# Fitting a Helical Binder to a Mixed-Charge Patch on a GAF Domain

How does a small helical protein grip a surface that has acidic side chains at one end, lysines at the other, and greasy residues and exposed backbone in between? Each part calls for different chemistry, and a side chain that suits one may be wasted on its neighbor. The target is a GAF domain-containing protein from Bacteroidota, and the binder is a 93-residue minibinder.

Structures and outcomes alike are computed here; nobody has measured binding. Each mutant is compared with the parent, the best design so far, and replaces it only if predicted to bind better.

Target sequence: MNNSIIEPQLRNYPELISQVNALTDGETNLFANLGNIIACLKFSMNWFWVGLYKVENDELVLFMFQGPHACTRIKKGKGVCGAAWERNKSIVVEDVNQFDGHIACNSASKSEIVLPIKNDLGEVVYILDIDSDKLNDFDGEDEKELQKIVAIIEGLI

Starting binder sequence: GLKDILQDLIRKAKTPDLRSALEQTYDSYVKFVETADEGASRKIFKLRQTILEGLGGPDSPLGKQFEDFMKRFRVVRREVRARAAARQALLSQ

Predicted structure:
């Protein structure tokens, strides 16, 4: 009989961060580093979808990602990614179907965490978007640890 | 200045790990300003969240002080990079 108590998701962020640091050490090409970081996140944590949107003009344009194909363009303030861009703050979504204005790029996505990435002028230039096919898969600990990845990316820009 | 902010935080660090991270940030800041070494700049960013956690979070008094350092460091980073780029352009003439 399966245990009805769901154990907390145990994530090895120290190993992930160590791996990201090792992969980016000595590599000066931003896009090579971003590609490796996205792949590392996806395969270390086995999330449904991990990717970046790039701010281009007045919208977010799909950039490097791992997972199924996704929405190619998202307007500022629209969906979770557009809201994170507009608010200049990370957003943790326990259930995407309860988020007002959610854009359903893939019906398997159930929860989501989105983090803005800024240049030295404080302007959002990328959005890190992570989708899970499980409800409530992200919390404040994930947000705190993923801010370390955001900081690494900001140092590469 | 920015070195003073870091020195004050180093003196107030409550654990050896926090002190070590702040000392590494200080050394990296000095190296970056003197040499424009991008690895030194990236190390400052890599240590940011660990330092914030050790200082009690971004909203704590010491965390706010460190966030002020980071905000001002981004300005210095742009200035150092601009100076390095101008020097390289002159050398390539």
């Amino acid at each position: 009989m399966n245990n009805s108590i769901i154990e907390p998701q145990l994530r090895n962020y120290p190993e992930l961060i160590s791996q990201v640091n090792a992969l980016t050490d000595g590599e000066t090409n931003l896009f090579a580093n971003l590609g490796n970081i996205i792949a590392c996140l996806k395969f270390s944590m086995n999330w449904f979808w991990v990717g970046l949107y790039k701010v281009e003009n007045d919208e977010l344009v799909l950039f490097m990602f791992q997972g199924p194909h996704a929405c190619t363009r998202i307007k500022k303030g629209k969906g979770v990614c557009g809201a994170a861009w507009e608010r200049n703050k990370s957003i943790v979504v326990e259930d995407v179907n309860q988020f007002d204005g959610h854009i359903a790029c893939n019906s398997a996505s159930k929860s989501e965490i989105v983090l803005p990435i800024k240049n030295d002028l404080g302007e959002v230039v990328y959005i890190l978007d992570i989708d899970s096919d499980k409800l409530n898969d992200f919390d404040g600990e994930d947000e705190k640890e993923l801010q370390k990845i955001v900081a690494i990316i900001e140092g590469l820009i | 200045g920015l070195k003073d902010i870091l020195q004050d935080l180093i003196r107030k660090a409550k654990t050896p790990d926090l002190r070590s991270a702040l000392e590494q940030t200080y050394d990296s800041y000095v190296k970056f300003v003197e040499t424009a070494d991008e690895g030194a700049s990236r190390k400052i960013f890599k240590l940011r969240q660990t330092i914030l956690e050790g200082l009690g979070g971004p909203d704590s008094p010491l965390g706010k002080q460190f966030e002020d350092f980071m905000k001002r460091f981004r300005v210095v980073r742009r200035e150092v990079r601009a100076r390095a780029a101008a020097r390289q352009a002159l050398l390539s003439q």

Two binder helices make the contacts. On helix 3, Arg42 and Phe45 pack around the target's Glu154, Gly155 and Leu156, Lys46 packs on Asn21, Gln49 on Gln147 and Lys148, and Glu53 reaches Lys144 and Lys148. On helix 4, Arg74, Arg77 and Arg78 gather at the target's Asp120, while Arg81 hydrogen-bonds to the backbone of Ile157.

## 1. R42F + R77P

Is binding better after R42F + R77P, one change on each contact helix, or not? Not: it is predicted to be far worse. In the parent, Arg42 packs on the target's Gly155 and Leu156, while Arg77 forms a salt bridge with Asp120 and hydrogen-bonds to the backbone of Gly155. The model can't place the mutant reliably, so its new contacts are unknown. A likely reason is the loss of two positive charges beside an acidic patch.

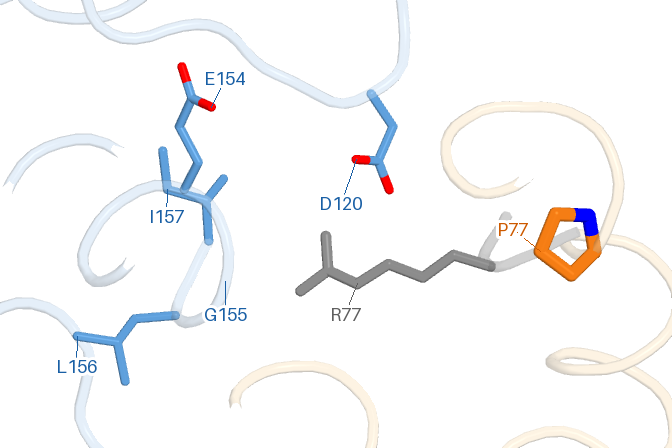
R77P on binder helix 4, laid onto the earlier design's pose, with the old side chain gray, the new one orange, and the target's Asp120, Glu154, Gly155, Leu156 and Ile157 blue. Only one of the repeated predictions is pictured each time, with dashes for its possible hydrogen bonds; the description keeps to bonds found in a majority of the models.

## 2. R81K + L90A

Can I order R81K + L90A, both on helix 4, without worrying about losing binding? Yes, binding is predicted to improve. Lys81 keeps Arg81's hydrogen bond to the backbone of the target's Ile157, and residue 90 has no steady target contact before or after. Elsewhere, the binder's Arg42 gains a hydrogen bond to the backbone of Thr24. The contacts don't say which change helps. Both carry forward into the new parent.

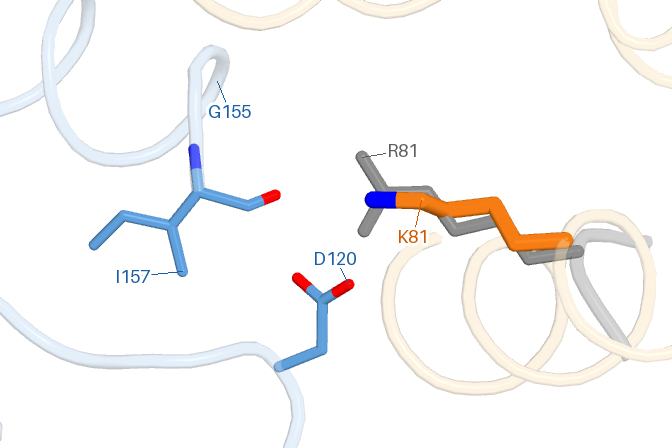
R81K on binder helix 4, with the target's Asp120, Gly155 and Ile157.

## 3. E53D + E79R

Does E53D + E79R, on helices 3 and 4, disrupt the binder's association with the target? Yes, the prediction is severe disruption. The parent's Glu53 packs on the target's Lys144; Glu79 has no steady contact. The mutant has no trustworthy pose, so nothing can be read from its new contacts. Asp53 keeps the negative charge on a shorter side chain, which may reach the lysine less well, but that hardly accounts for so large a drop. The parent stays.

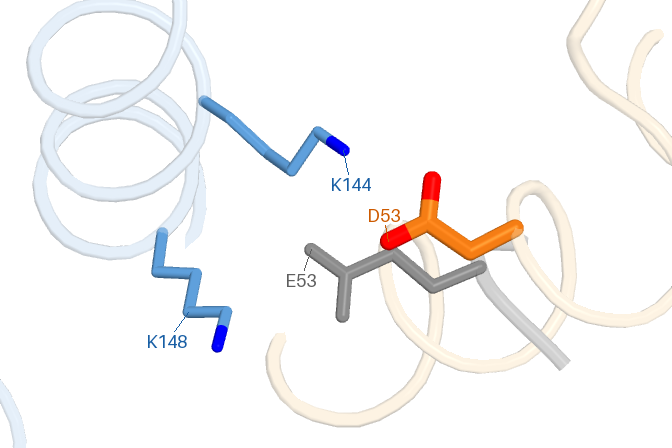
E53D on binder helix 3, with the target's Lys144 and Lys148.

## 4. E53K + R77I

Would one anticipate the E53K + R77I mutant to bind the target less well than the parent? Yes, much weaker binding is predicted. Glu53 packs on the target's Lys144, and Arg77 packs on and salt-bridges Asp120 while hydrogen-bonding to the backbone of Gly155 and Ile157. The mutant's pose is too uncertain to show what replaces these. Charge probably matters: Lys53 would face another lysine, and Ile77 has nothing to offer an aspartate.

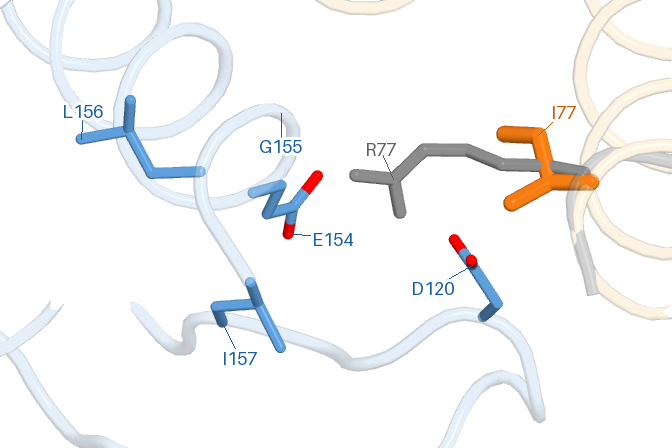
R77I on binder helix 4, laid onto the earlier design's pose, with the target's Asp120, Glu154, Gly155, Leu156 and Ile157.

## 5. K46L + E53D

Does the K46L + E53D mutant, with both changes on helix 3, outperform the parent at binding? No, it is predicted to underperform. Yet the contacts look healthy: Leu46 still packs on the target's Asn21 and adds Ile152, and Asp53 still packs on Lys144. Leucine's lack of polarity beside an asparagine may count against it, but the contacts don't settle the matter.

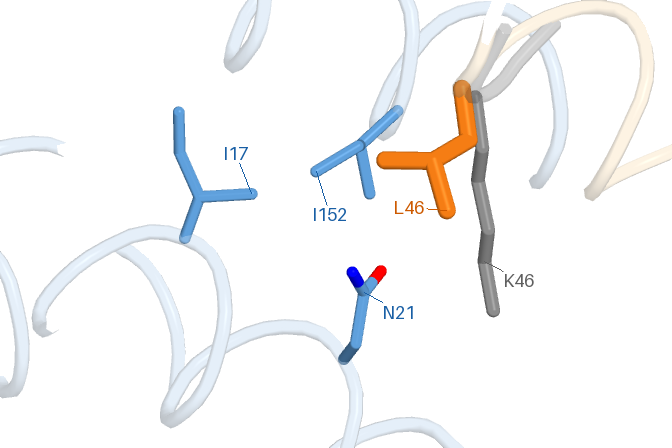
K46L on binder helix 3, with the target's Ile17, Asn21 and Ile152.

## 6. R42L + F45S

Is the binding of the binder to the target lower or higher after R42L + F45S, one helical turn apart? Much lower, according to the prediction. Leu42 packs on the target's Ile152, Gly155 and Leu156, but Arg42's hydrogen bonds to the backbone of Thr24 and Glu27 are gone. Ser45 only grazes Ala151 and Gly155, where Phe45 had packed on Glu154 and Gly155. The binder's Arg74 also loses its salt bridges to Asp120 and Glu154, despite new contacts from Glu38 and Lys46. Serine is probably too small to fill phenylalanine's place.

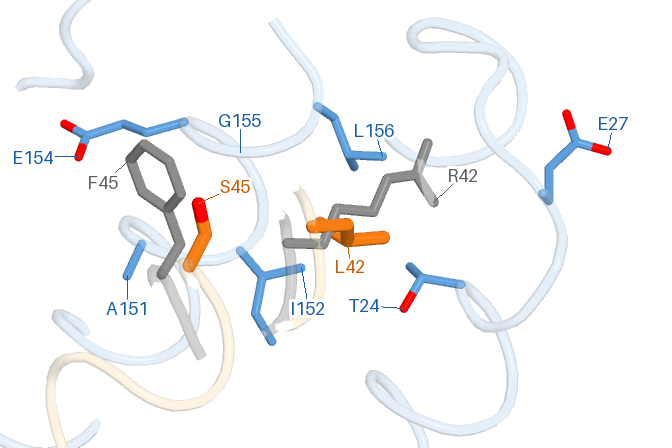
R42L and F45S on binder helix 3, with the target's Thr24, Glu27, Ala151, Ile152, Glu154, Gly155 and Leu156.

## 7. R42Y

Is binding better after R42Y, or not? Not: the prediction is far worse, and here a single change is responsible. Tyr42 packs on more of the target (Thr24, Ile152, Gly155 and Leu156) and hydrogen-bonds to Thr24, but Arg42's hydrogen bonds to the backbone of Thr24 and Glu27 disappear. The binder's Phe45 stops packing on Glu154, and Arg74 and Arg78 stop packing on Asp120. Extra aromatic packing apparently doesn't repay the loss of arginine's charge and hydrogen bonds.

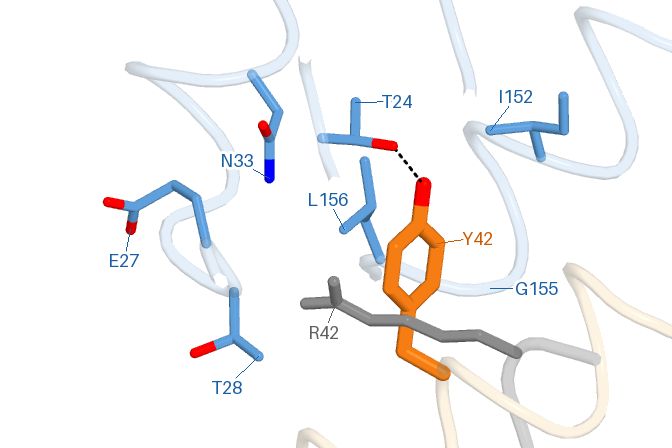
R42Y on binder helix 3, with the target's Thr24, Glu27, Thr28, Asn33, Ile152, Gly155 and Leu156.

## 8. K46E + E53K

Can I order K46E + E53K, a charge swap along helix 3, without worrying about losing binding? No, binding is predicted to drop sharply. In the parent, Lys46 packs on the target's Asn21 and Glu53 on Lys144. The mutant's pose can't be trusted, so its contacts stay unknown. Putting Lys53 near the target's Lys144 sets like charges together, a plausible source of trouble.

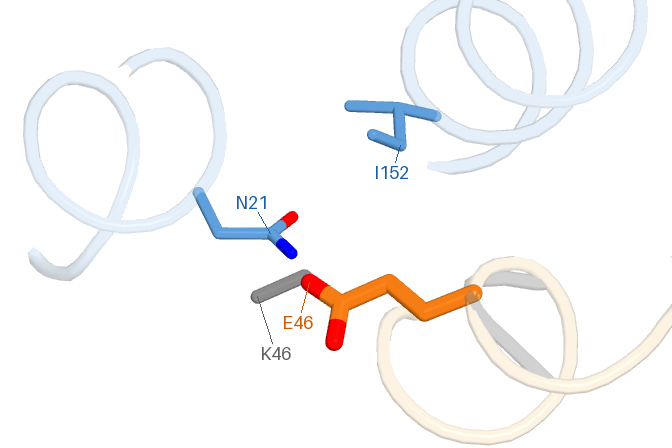
K46E on binder helix 3, laid onto the earlier design's pose, with the target's Asn21 and Ile152.

## 9. K46R

Does K46R disrupt the binder's association with the target? No, association is predicted to be essentially unaffected. Arg46 packs on the target's Asn21 just as Lys46 does. Both side chains are long and positively charged, which probably explains the tie. With no gain, the parent stays.

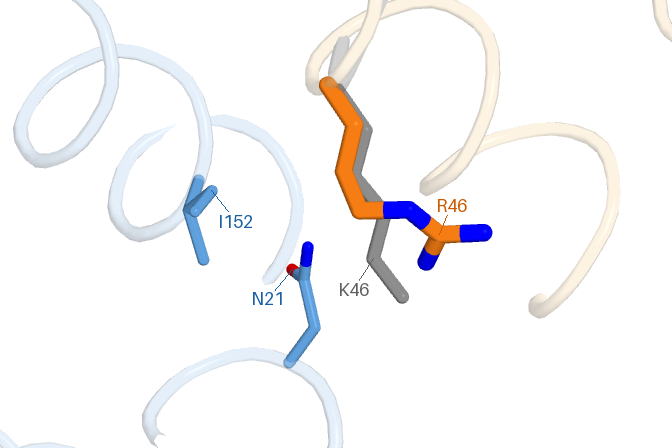
K46R on binder helix 3, with the target's Asn21 and Ile152.

## 10. F45Y + R77V

Would one anticipate the F45Y + R77V mutant to bind the target less well than the parent? Yes, far weaker binding is predicted. Phe45 packs on the target's Glu154 and Gly155; Arg77 holds Asp120 and the backbone of Gly155 and Ile157. No reliable pose shows what the mutant does instead. Uncharged Val77 can't keep the salt bridge, a likely cost, while the effect of Tyr45 can't be separated.

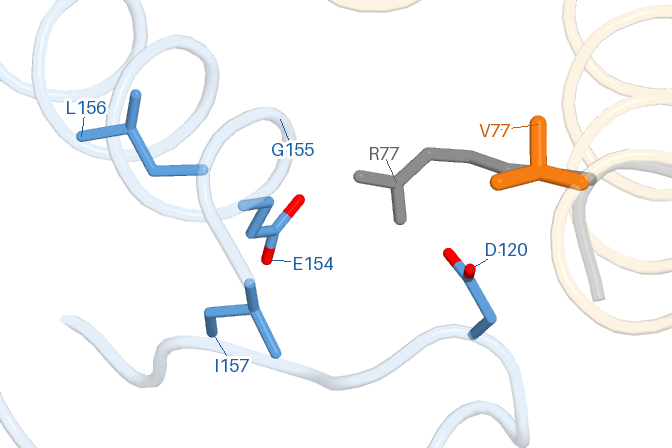
R77V on binder helix 4, laid onto the earlier design's pose, with the target's Asp120, Glu154, Gly155, Leu156 and Ile157.

## 11. Q49M

Does the Q49M mutant outperform the parent at binding? Yes, it is predicted to outperform. On helix 3, Gln49 packs on the target's Lys148; Met49 packs on both Gln147 and Lys148. Methionine's less polar side chain may suit packing against the long side chains there. Q49M joins the parent.

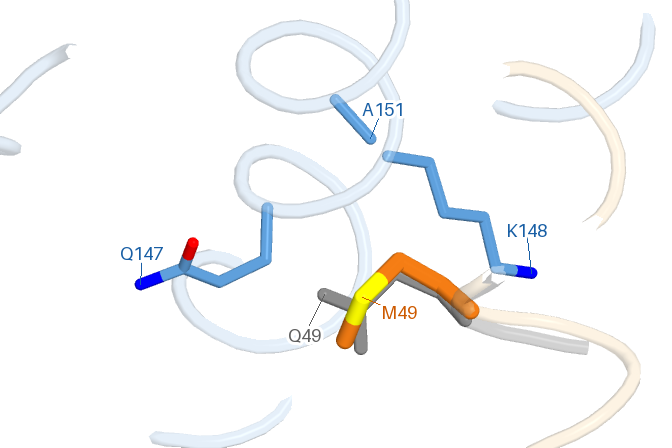
Q49M on binder helix 3, with the target's Gln147, Lys148 and Ala151.

## 12. K46R + R48Y

Is the binding of the binder to the target lower or higher after K46R + R48Y, both on helix 3? Higher, by prediction. Arg46 again packs on the target's Asn21. Tyr48 gives up Arg48's salt bridge with Glu154 for a light touch on Ala151. Meanwhile, the binder's Phe45 gains packing on Ala151 and Arg77 on Gly155, though Arg74 loses a hydrogen bond to the backbone of Asn119. K46R alone was neutral in an earlier parent, which hints that R48Y matters more, without proving it. Both changes carry forward.

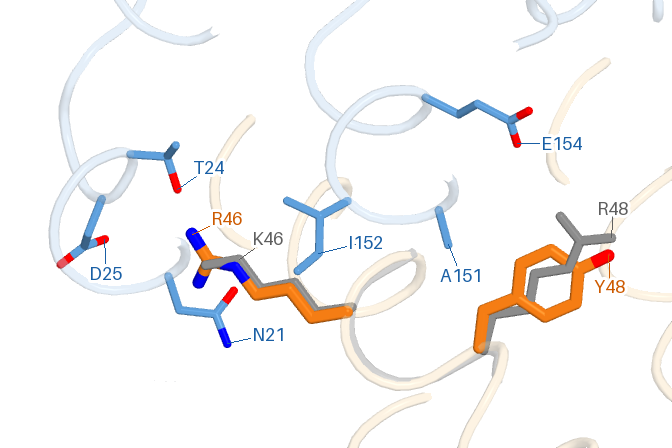
K46R and R48Y on binder helix 3, with the target's Asn21, Thr24, Asp25, Ala151, Ile152 and Glu154.

## 13. M49L + R74S

Is binding better after M49L + R74S, on helices 3 and 4, or not? Not: it is predicted to be worse. Leu49 keeps Met49's packing on the target's Gln147 and Lys148. Ser74 still packs on Asp120 but loses Arg74's salt bridges with Asp120 and Glu154. That missing positive charge is the likelier cause, though the changes were not separated.

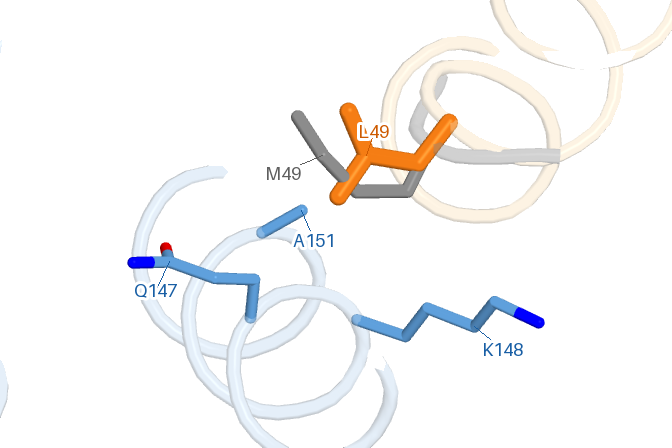
M49L on binder helix 3, with the target's Gln147, Lys148 and Ala151.

## 14. E53I + R74S

Can I order E53I + R74S, on helices 3 and 4, without worrying about losing binding? No, binding is predicted to drop. Glu53 packs on and salt-bridges the target's Lys144, while Ile53 merely brushes Lys148. Ser74 again packs on Asp120 without Arg74's salt bridges. Each change removes a charge that had an opposite partner, so both may contribute.

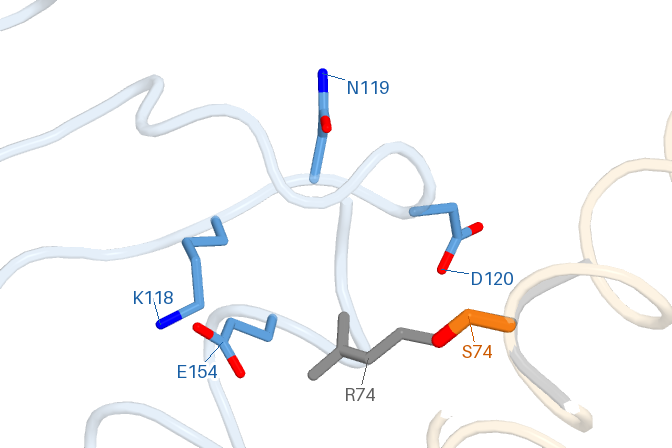
R74S on binder helix 4, with the target's Lys118, Asn119, Asp120 and Glu154.

## 15. E53Q + R77L

Does E53Q + R77L, on helices 3 and 4, disrupt the binder's association with the target? Yes, severe disruption is predicted. Gln53 still packs on the target's Lys144 and hydrogen-bonds to its backbone, but the salt bridge is gone. Leu77 scarcely meets Asp120, losing Arg77's salt bridge and its hydrogen bonds to the backbone of Gly155 and Ile157. The binder's Arg74 also loses its salt bridge with Asp120, while Tyr48 gains packing on Ala151. Leucine's lack of charge is a probable reason.

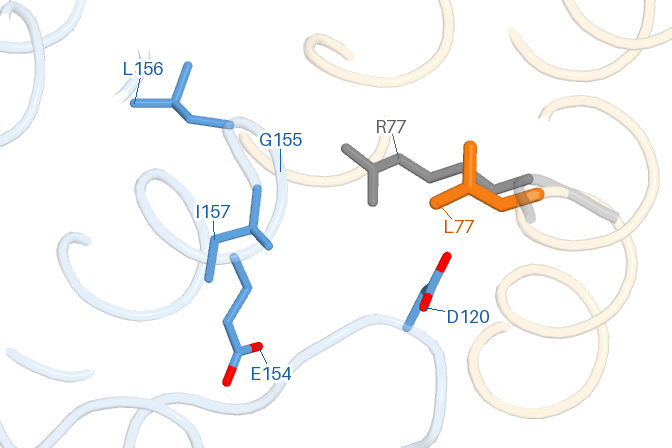
R77L on binder helix 4, with the target's Asp120, Glu154, Gly155, Leu156 and Ile157.

## 16. F45N + E53D

Would one anticipate the F45N + E53D mutant, with both changes on helix 3, to bind the target less well than the parent? Yes, much weaker binding is predicted. Asn45 packs only on the target's Gly155, where Phe45 also covers Ala151 and Glu154. Asp53 keeps the salt bridge with Lys144 but not the packing. The binder's Arg42 loses its hydrogen bond to the backbone of Thr24, and Arg74 its salt bridges to Asp120 and Glu154. Swapping an aromatic ring for a small polar group probably hurts.

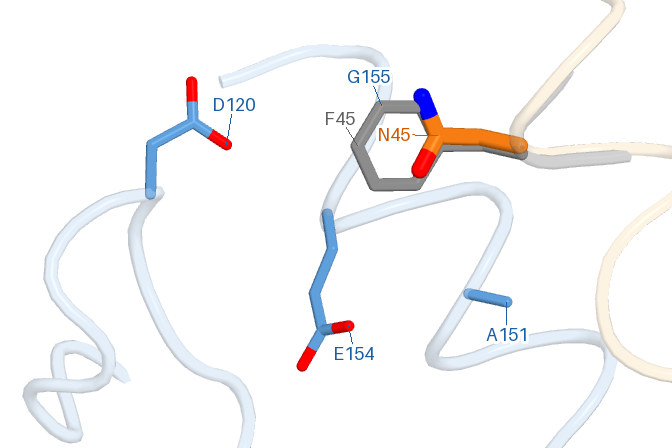
F45N on binder helix 3, with the target's Asp120, Ala151, Glu154 and Gly155.

## The best design

The best design is the parent left standing: the start plus R81K, L90A, Q49M, K46R and R48Y. It is predicted to bind far better than the start.

Final binder sequence: GLKDILQDLIRKAKTPDLRSALEQTYDSYVKFVETADEGASRKIFRLYMTILEGLGGPDSPLGKQFEDFMKRFRVVRREVKARAAARQAALSQ

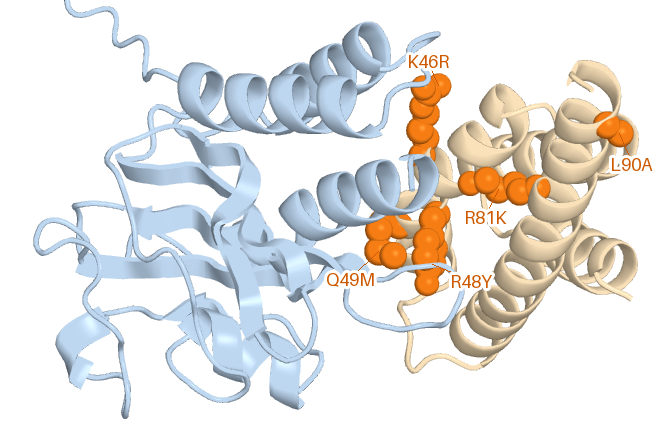
The whole final complex, with the target pale blue, the binder pale orange, and the side chains that differ from the start as orange spheres.

## What this target wants from a binder

The predictions favor positive charge on helix 4. Arg77 serves the target's Asp120 and the backbone of Gly155 and Ile157; every replacement tried (Pro, Ile, Val, Leu) came in a pair that fared far worse. Arg74 pairs with Asp120 and Glu154, and both pairs containing serine there lost ground. Position 81 accepts lysine, which keeps the backbone hydrogen bond.

On helix 3, Arg42 is best kept: tyrosine alone was heavily penalized, and Phe and Leu fell in losing pairs. Position 45 seems to want phenylalanine's bulk, though Ser, Asn and Tyr were never tested alone. Position 46 suits a long, positive side chain, Lys or Arg. Position 49 favors methionine; leucine's verdict is blurred by R74S. Tyrosine at 48 is promising but unproven alone. Glu53 suits the target's Lys144, and no pair that changed it did well, even with aspartate.

What should be avoided? Above all, uncharged side chains facing Asp120, and probably lysine facing Lys144. More packing is no guarantee either: R42Y gains contacts, yet its predicted binding falls sharply.